The target is the barstar (barnase inhibitor) domain-containing protein from Pseudoalteromonadaceae.

Target sequence: MALDLHIMENGQPKEWIYAIDSERWSLFNEAFEIFKAKTGLVIDQYSDTKFSSGLQNLIDILNSVAPQYGNSADLFSEFISVLESAESNGKNVIFVGD

Starting nanobody, the first baseline, numbered sequentially along the chain: QVQLVESGGGLVQVGGSLRLSCVVSGSTISGQFMGWYRQAPGKRREMVADIFRSGGTFYAGSVKGRFTISRDNAKKTSYLQMNNVKPEDTGVYYCRLLSGDIYWGQGTQVTVSS

Every structure and every verdict on binding below was computed, not measured.

## Mutant 1: D101->G

The first swap was in CDR3 of the binder, where D101 hydrogen-bonded to S85 and N89, two polar residues in the target's helical region. Glycine took its place. Predicted binding was weaker, and the baseline stayed as it was. In the model, G101 only skimmed S85 and N89. The neighbouring G100 also lost its backbone hydrogen bond to S85, and L98 let go of S81, while F33 gained a contact with S81. The likely reason is simple: glycine has no side chain with which to replace the aspartate's hydrogen bonds.

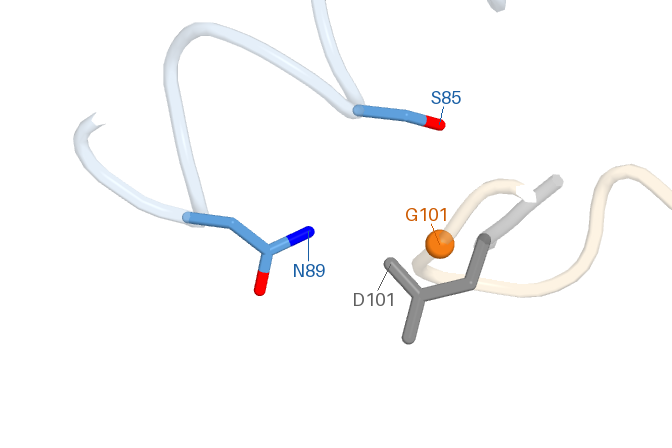
Close-up of the binder's D101->G swap near target residues S85 and N89, with the old side chain in gray, the new one in orange and the target's residues in blue. The close-ups each come from a single predicted structure, whose polar contacts are dashed; only those that persist from model to model count as bonds in the text.

## Mutant 2: F52->Y

F52 sits in CDR2, where its ring lay against D74, L75 and E78 of the target. The swap to tyrosine kept the ring and added a hydroxyl group. It came out far behind in the prediction, so F52 was kept. The model did not place Y52 reliably, so its contacts cannot be described. The added polar group is the only chemical difference and may be what was poorly tolerated, but the structure does not show how.

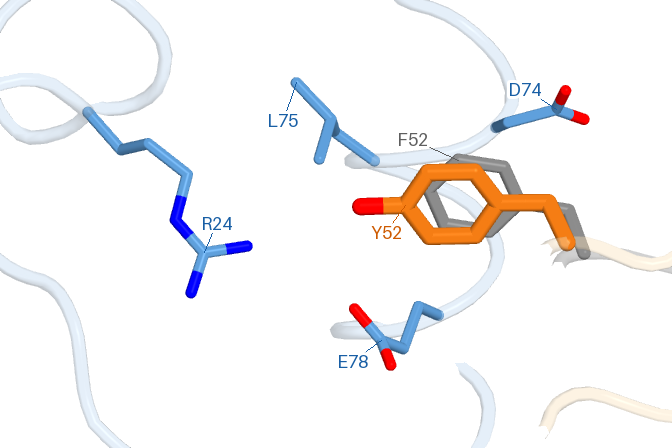
Close-up of the binder's F52->Y swap near target residues R24, D74, L75 and E78.

## Mutant 3: F52->L

The same CDR2 position was changed again, this time to leucine, which is still greasy but has no aromatic ring. The residue being replaced was the same F52, in contact with the target's D74, L75 and E78. The swap was predicted to impair binding, and the baseline did not change. L52 had no dependable position in the model either. A plausible reading is that leucine, being smaller and not aromatic, could not fill the role of the phenylalanine ring.

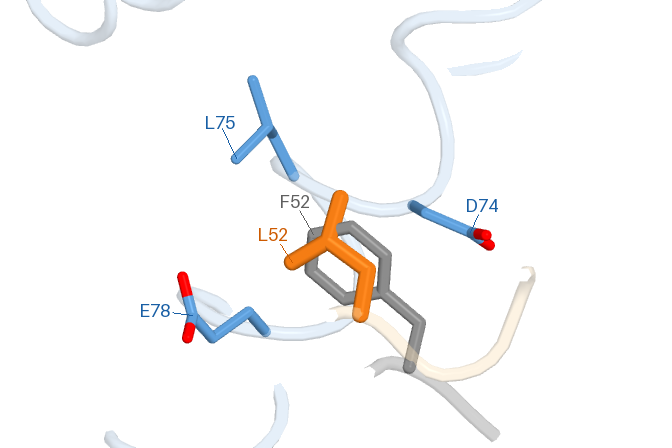
Close-up of the binder's F52->L swap near target residues D74, L75 and E78.

## Mutant 4: F33->I with D101->G

Two swaps were made together. In CDR1, F33, which rested against S77 and E78 of the target, became isoleucine. In CDR3, D101, with its hydrogen bonds to S85 and N89, became glycine. The predicted effect of the pair was negative, and neither swap was kept. I33 touched only E78, and G101 made only slight contact with S85 and N89. Elsewhere, R53 gained a hydrogen bond to S81, but F52 lost L75, L98 lost S81, and G100 lost its backbone hydrogen bond to S85. D101->G had already looked unfavourable alone, so the share owed to isoleucine cannot be separated out.

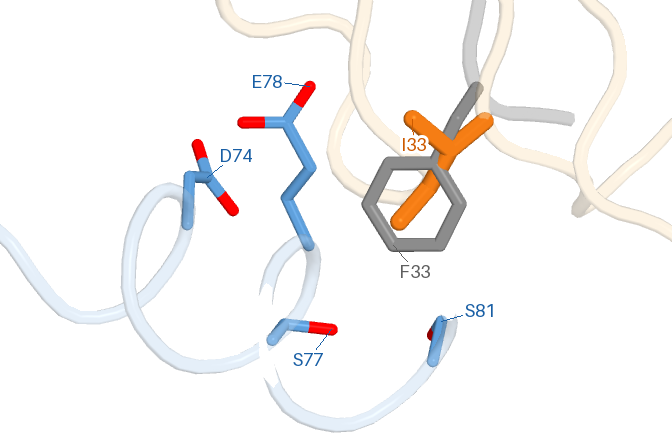
Close-up of the binder's F33->I swap near target residues D74, S77, E78 and S81.

## Mutant 5: F58->W

F58, near the end of CDR2, touched a single target residue, L75. Tryptophan replaced it, bringing a larger aromatic surface and a ring nitrogen that can take part in hydrogen bonding. Predicted binding was stronger, and W58 was carried forward into a new baseline. W58 still met L75, but it also reached R24 and formed a hydrogen bond to E23. Nearby, the binder's M47 gained contacts with Y18 and A19, and F33 gained S81. The larger side chain probably helped by covering more of the target while also satisfying a polar neighbour.

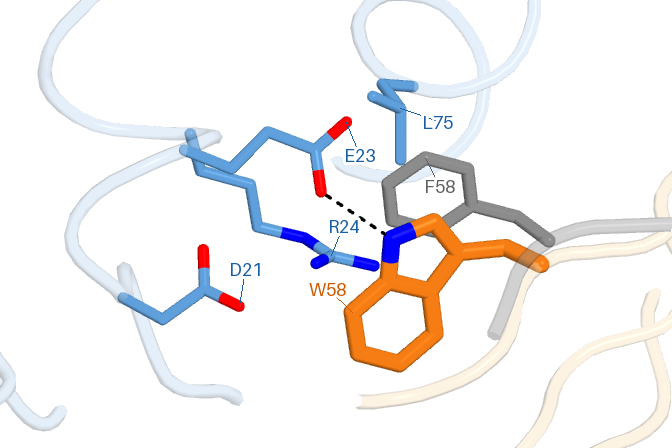
Close-up of the binder's F58->W swap near target residues D21, E23, R24 and L75.

## Mutant 6: F52->Y, on the W58 baseline

The tyrosine swap at position 52 was repeated, now with W58 in place. F52 still lay against the target's D74, L75 and E78. The mutant came out behind in the prediction, though by less than when the same swap was made on the starting design, and F52 stayed. This time Y52 was placed with confidence, and it touched the same three residues as phenylalanine had. The contacts therefore do not explain the loss; the extra hydroxyl remains a suspect, no more.

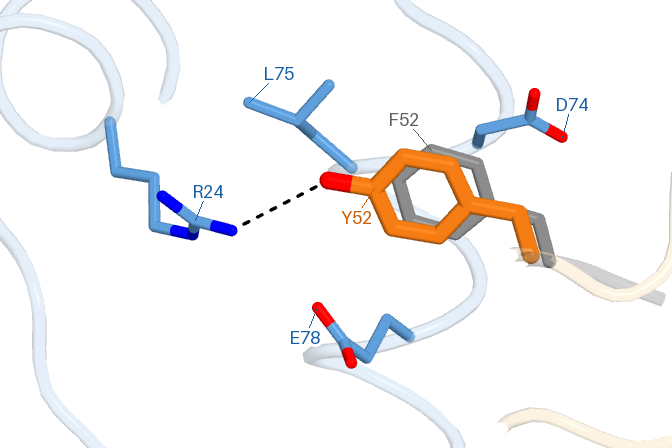
Close-up of the binder's F52->Y swap, made with W58 present, near target residues R24, D74, L75 and E78.

## Mutant 7: F52->Y with I102->S

Tyrosine at position 52 was now paired with a second swap in CDR3. There I102, a greasy side chain resting on the target's I17, became serine, while F52 held its usual place against D74, L75 and E78. The pair was expected to hurt binding badly, and the baseline stood. Neither new side chain could be placed reliably. F52->Y alone had cost less on this same baseline, which suggests that serine added to the damage, perhaps because a small polar group is a poor partner for I17.

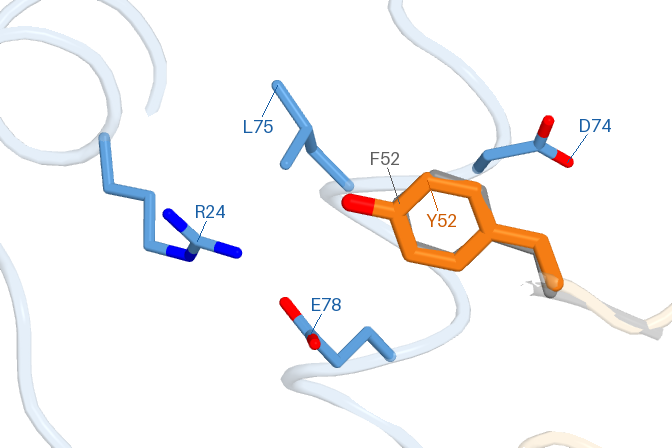
Close-up of the binder's F52->Y swap, made together with I102->S, near target residues R24, D74, L75 and E78.

## Mutant 8: L98->Y with D101->S

Both swaps fell in CDR3. L98, which nestled against S81 and V82 of the target, became tyrosine. D101, hydrogen-bonded to S85 and N89, became serine. Predicted binding was much weaker, and both original residues were retained. The model gave no trustworthy position for either replacement. Tyrosine is bulkier and more polar than leucine, and serine is shorter than aspartate and uncharged, but this mutant cannot say which change mattered more.

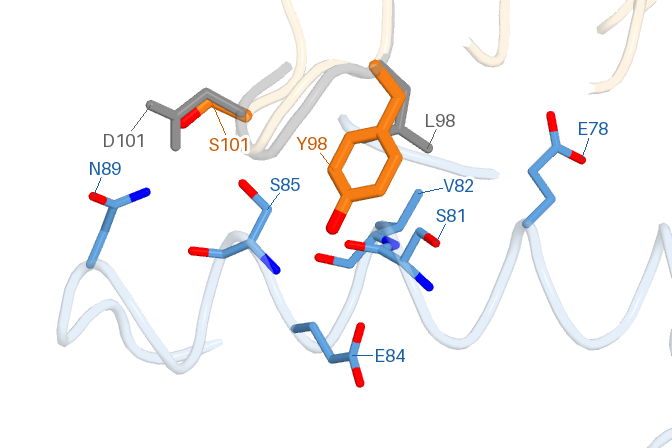
Close-up of the binder's L98->Y and D101->S swaps, laid onto the earlier design's pose, near target residues E78, S81, V82, E84, S85 and N89.

## Mutant 9: F33->S with R53->H

In CDR1, F33, by now in contact with S77, E78 and S81 of the target, was changed to serine. In CDR2, R53, which only grazed S81, was changed to histidine. The predicted effect was strongly negative, and the baseline was unchanged. S33 kept no more than a faint contact with E78, and H53 had no lasting contact with the target. R96 lost its hydrogen bond to the backbone of I17, although I102 gained V82 and W104 gained I17. Replacing a large aromatic ring with a tiny polar group probably accounts for part of the loss, but the histidine was never tested alone.

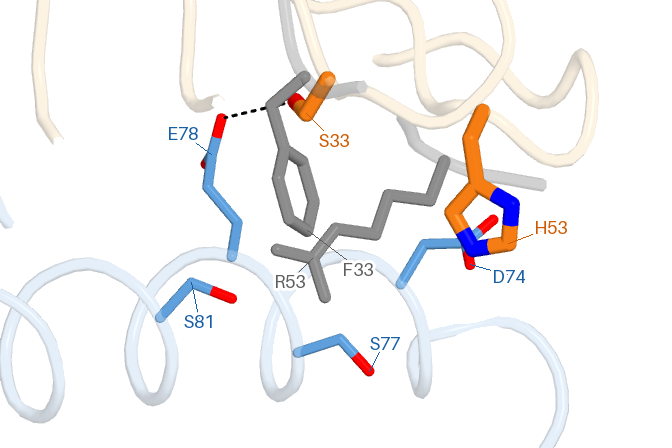
Close-up of the binder's F33->S and R53->H swaps near target residues D74, S77, E78 and S81.

## Mutant 10: F33->S with S54->G

Serine was tried again at position 33, in place of the phenylalanine touching the target's S77, E78 and S81. This time its partner was S54->G in CDR2, where S54 hydrogen-bonded to D74. Binding was predicted to be far weaker, and neither swap was adopted. Neither new residue had a dependable position. The pair took away an aromatic ring and a hydrogen-bonding side chain at once, so the cost of each remains unknown.

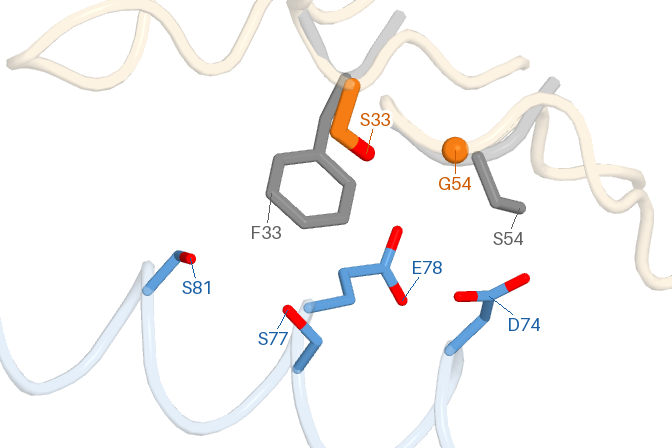
Close-up of the binder's F33->S and S54->G swaps near target residues D74, S77, E78 and S81.

## Mutant 11: W58->M

The tryptophan at position 58 was itself replaced, by methionine. W58 had touched R24 and L75 of the target and hydrogen-bonded to E23. The swap was predicted to impair binding, and W58 stayed in the baseline. M58 touched only L75. The binder's M47 also lost Y18, A19 and R24. Methionine is flexible and greasy, but it has neither the broad ring nor the hydrogen-bonding group of tryptophan, which fits the narrower set of contacts.

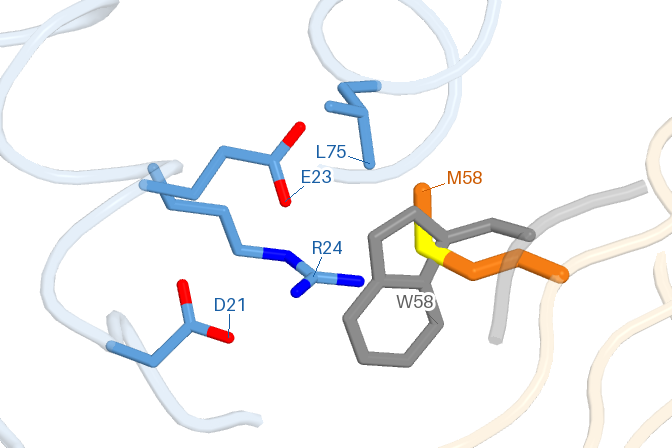
Close-up of the binder's W58->M swap near target residues D21, E23, R24 and L75.

## Mutant 12: F52->K with G100->V

F52, against the target's D74, L75 and E78, became lysine, a long side chain with a positive charge. In CDR3, G100, whose backbone hydrogen-bonded to S85, became valine. The mutant came out far behind in the prediction, and the baseline held. Neither side chain was placed with confidence. Lysine might have been expected to suit the acidic D74 and E78, but any such attraction did not rescue the pair. Whether lysine or valine did more harm is unresolved.

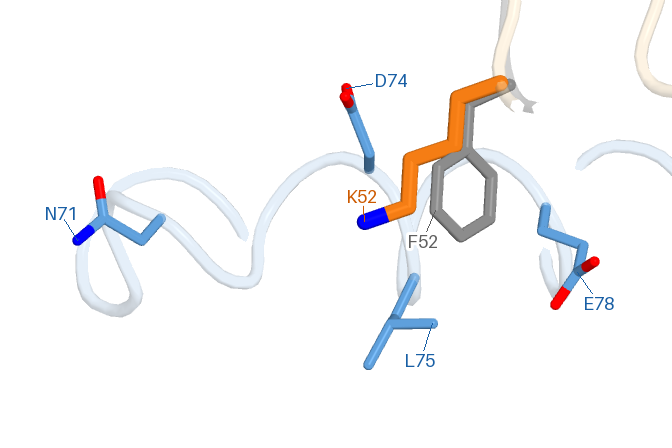
Close-up of the binder's F52->K swap, made together with G100->V, near target residues N71, D74, L75 and E78.

## Mutant 13: F33->L

Here position 33 was changed alone. F33 touched S77, E78 and S81 of the target, and leucine replaced it. Predicted binding was weaker, so phenylalanine was kept. L33 reached only E78. D101 also lost its hydrogen bond to S85, while R44 gained a contact with D4. The likely cause is size: leucine is greasy too, but it is smaller than phenylalanine and covered less of the helix.

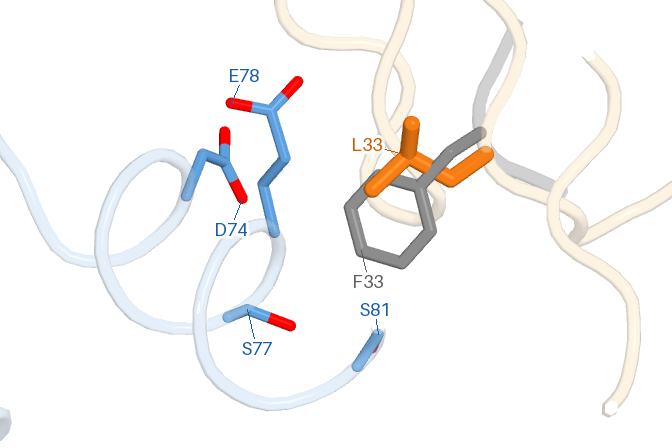
Close-up of the binder's F33->L swap near target residues D74, S77, E78 and S81.

## Mutant 14: L98->Y

The tyrosine swap at position 98, seen earlier beside D101->S, was now made alone. L98 lay against S81 and V82 of the target. The swap was expected to hurt binding severely, and L98 remained. Y98 could not be placed reliably. Since D101 was untouched, tyrosine at this position was enough to cause a large predicted loss, perhaps because the space that suits leucine does not accept a bulkier, more polar ring.

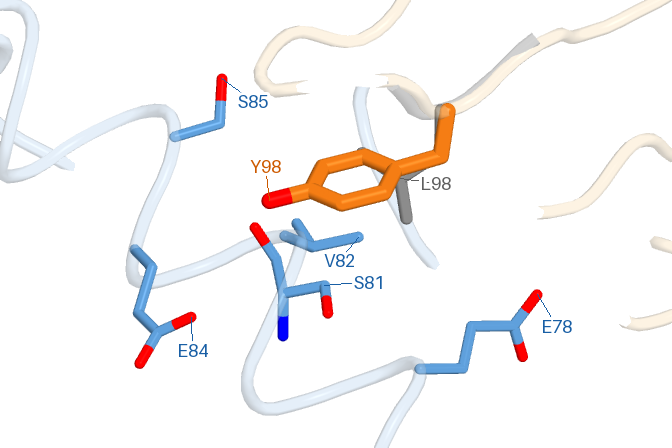
Close-up of the binder's L98->Y swap, laid onto the earlier design's pose, near target residues E78, S81, V82, E84 and S85.

## Mutant 15: G56->F with I102->F

Two phenylalanines were introduced together. One replaced G56 in CDR2, which only brushed D74 of the target. The other replaced I102 in CDR3, which rested on I17. The predicted effect was strongly negative, and both swaps were dropped. Neither ring had a dependable position. Each swap added considerable bulk, which may have been hard to accommodate, but the two effects cannot be told apart.

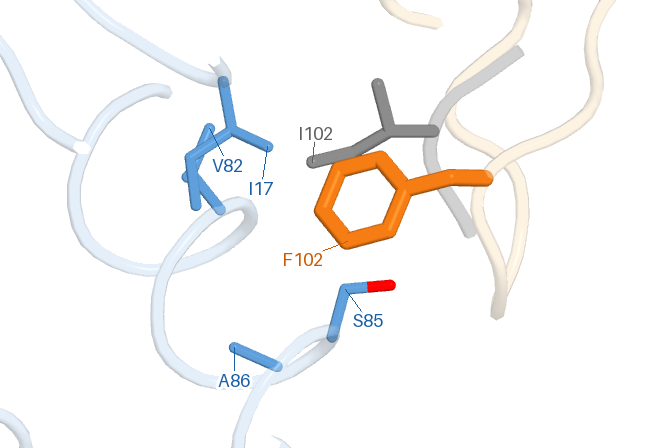
Close-up of the binder's I102->F swap, made together with G56->F, near target residues I17, V82, S85 and A86.

## Mutant 16: G56->A

G56, with its slight contact to the target's D74, was changed to alanine, which adds a single methyl group. The prediction was essentially neutral, and the baseline kept its glycine. A56 brushed D74 just as lightly as before. So small an addition, at a position doing so little, would not be expected to matter much.

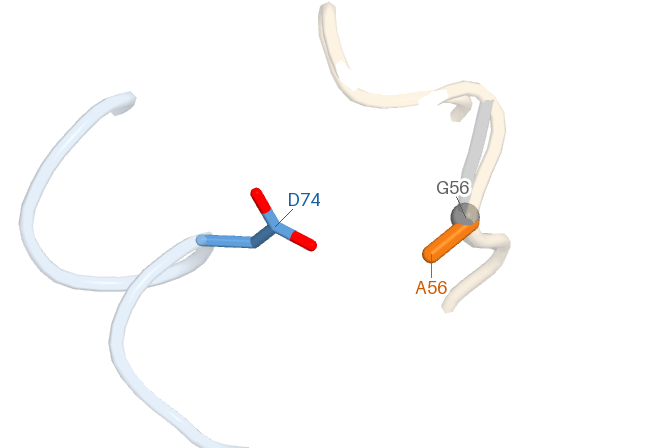
Close-up of the binder's G56->A swap near target residue D74.

## Mutant 17: D50->S with G100->K

In CDR2, D50 formed a salt bridge with R24 of the target but also sat close to E78, which carries the same negative charge. It became serine. In CDR3, G100, with its backbone hydrogen bond to S85, became lysine. The pair was predicted to improve binding, and both swaps entered the baseline. S50 hydrogen-bonded to E78, and the backbone of K100 kept its bond to S85. I102 gained S85, while D101 lost its hydrogen bond to that residue and R96 lost its salt bridge with E78. Relief of the repulsion between D50 and E78 is a reasonable explanation, but lysine's contribution was not isolated.

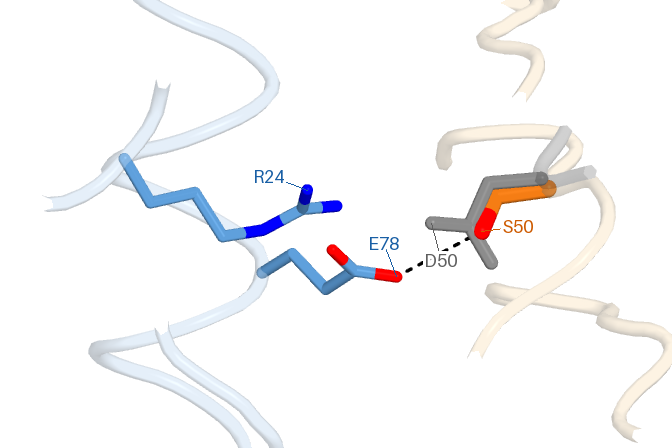
Close-up of the binder's D50->S swap, made together with G100->K, near target residues R24 and E78.

## Mutant 18: S50->D with R96->K

S50, hydrogen-bonded to the target's E78, was returned to aspartate. In CDR3, R96, whose side chain hydrogen-bonded to the backbone of I17, became lysine. Predicted binding was much weaker, and the baseline kept S50 and R96. D50 regained its salt bridge with R24, along with its unfavourable closeness to E78. K96 only brushed I17, Y18, E78 and V82, and M47 lost W16. Both the returning negative charge and the lost hydrogen bond could have contributed.

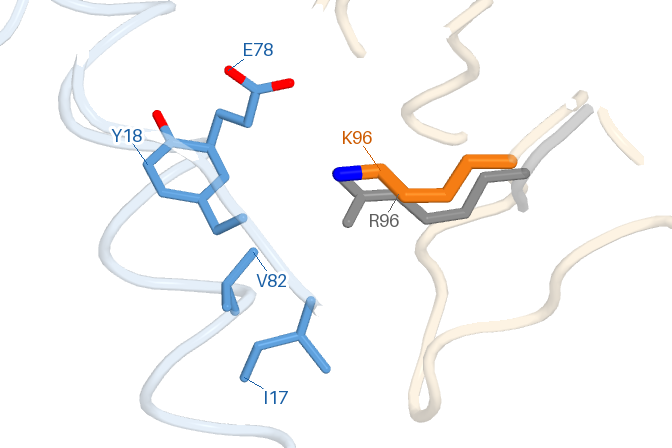
Close-up of the binder's R96->K swap, made together with S50->D, near target residues I17, Y18, E78 and V82.

## Mutant 19: G56->N

G56, still only brushing the target's D74, was changed to asparagine, a larger and polar side chain. It came out behind in the prediction, and glycine stayed. Yet N56 did form a hydrogen bond to D74. The contacts do not explain the loss; they show only that a new hydrogen bond was not enough to bring a predicted gain.

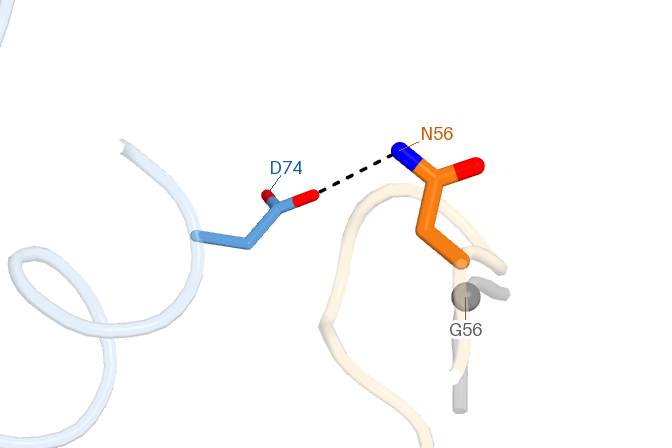
Close-up of the binder's G56->N swap near target residue D74.

## Final design

The best design overall was the baseline set by mutant 17. It differed from the starting nanobody by F58->W, D50->S and G100->K, and its predicted binding was far stronger.

Final sequence: QVQLVESGGGLVQVGGSLRLSCVVSGSTISGQFMGWYRQAPGKRREMVASIFRSGGTWYAGSVKGRFTISRDNAKKTSYLQMNNVKPEDTGVYYCRLLSKDIYWGQGTQVTVSS

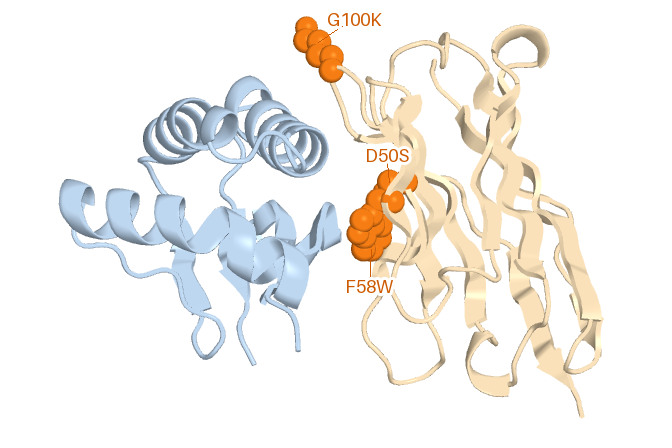
The whole final complex, with the target in pale blue, the binder in pale orange and the side chains that differ from the start shown as orange spheres.

## What this target wants from a binder

The predictions favor a greasy, aromatic CDR1 and CDR2 surface against the target's D74 to S81 stretch. At position 33, phenylalanine was preferred: leucine lost ground alone, and isoleucine and serine did so in combinations. At position 52, phenylalanine was again preferred, with tyrosine and leucine both weaker as single swaps. At position 58, tryptophan outperformed phenylalanine and methionine, reaching E23 and R24 as well as L75.

In CDR3, position 98 favored leucine against S81 and V82, and tyrosine there was very costly. Position 102 seems to want a mid-sized greasy residue such as isoleucine beside I17, though serine and phenylalanine were tried only alongside other swaps. Position 101 favored aspartate, whose hydrogen bonds to S85 or N89 glycine could not supply. R96 probably earns its place through the backbone of I17, but lysine was tested there only with S50->D.

Charge deserves care near E78. Serine at position 50 looked better than aspartate, though each comparison included a second swap. Position 100 accepted lysine while keeping its backbone bond to S85. Position 56 is best left small: alanine was neutral and asparagine was worse.

The framework residues Y37, R44, R45, M47 and W104 also touched the target in the final model, the first and last of them at W16, but none was varied, so their importance is untested. Overall, the predictions advise against shrinking the aromatic residues, adding polarity at greasy contacts, or counting on a new hydrogen bond alone to improve binding.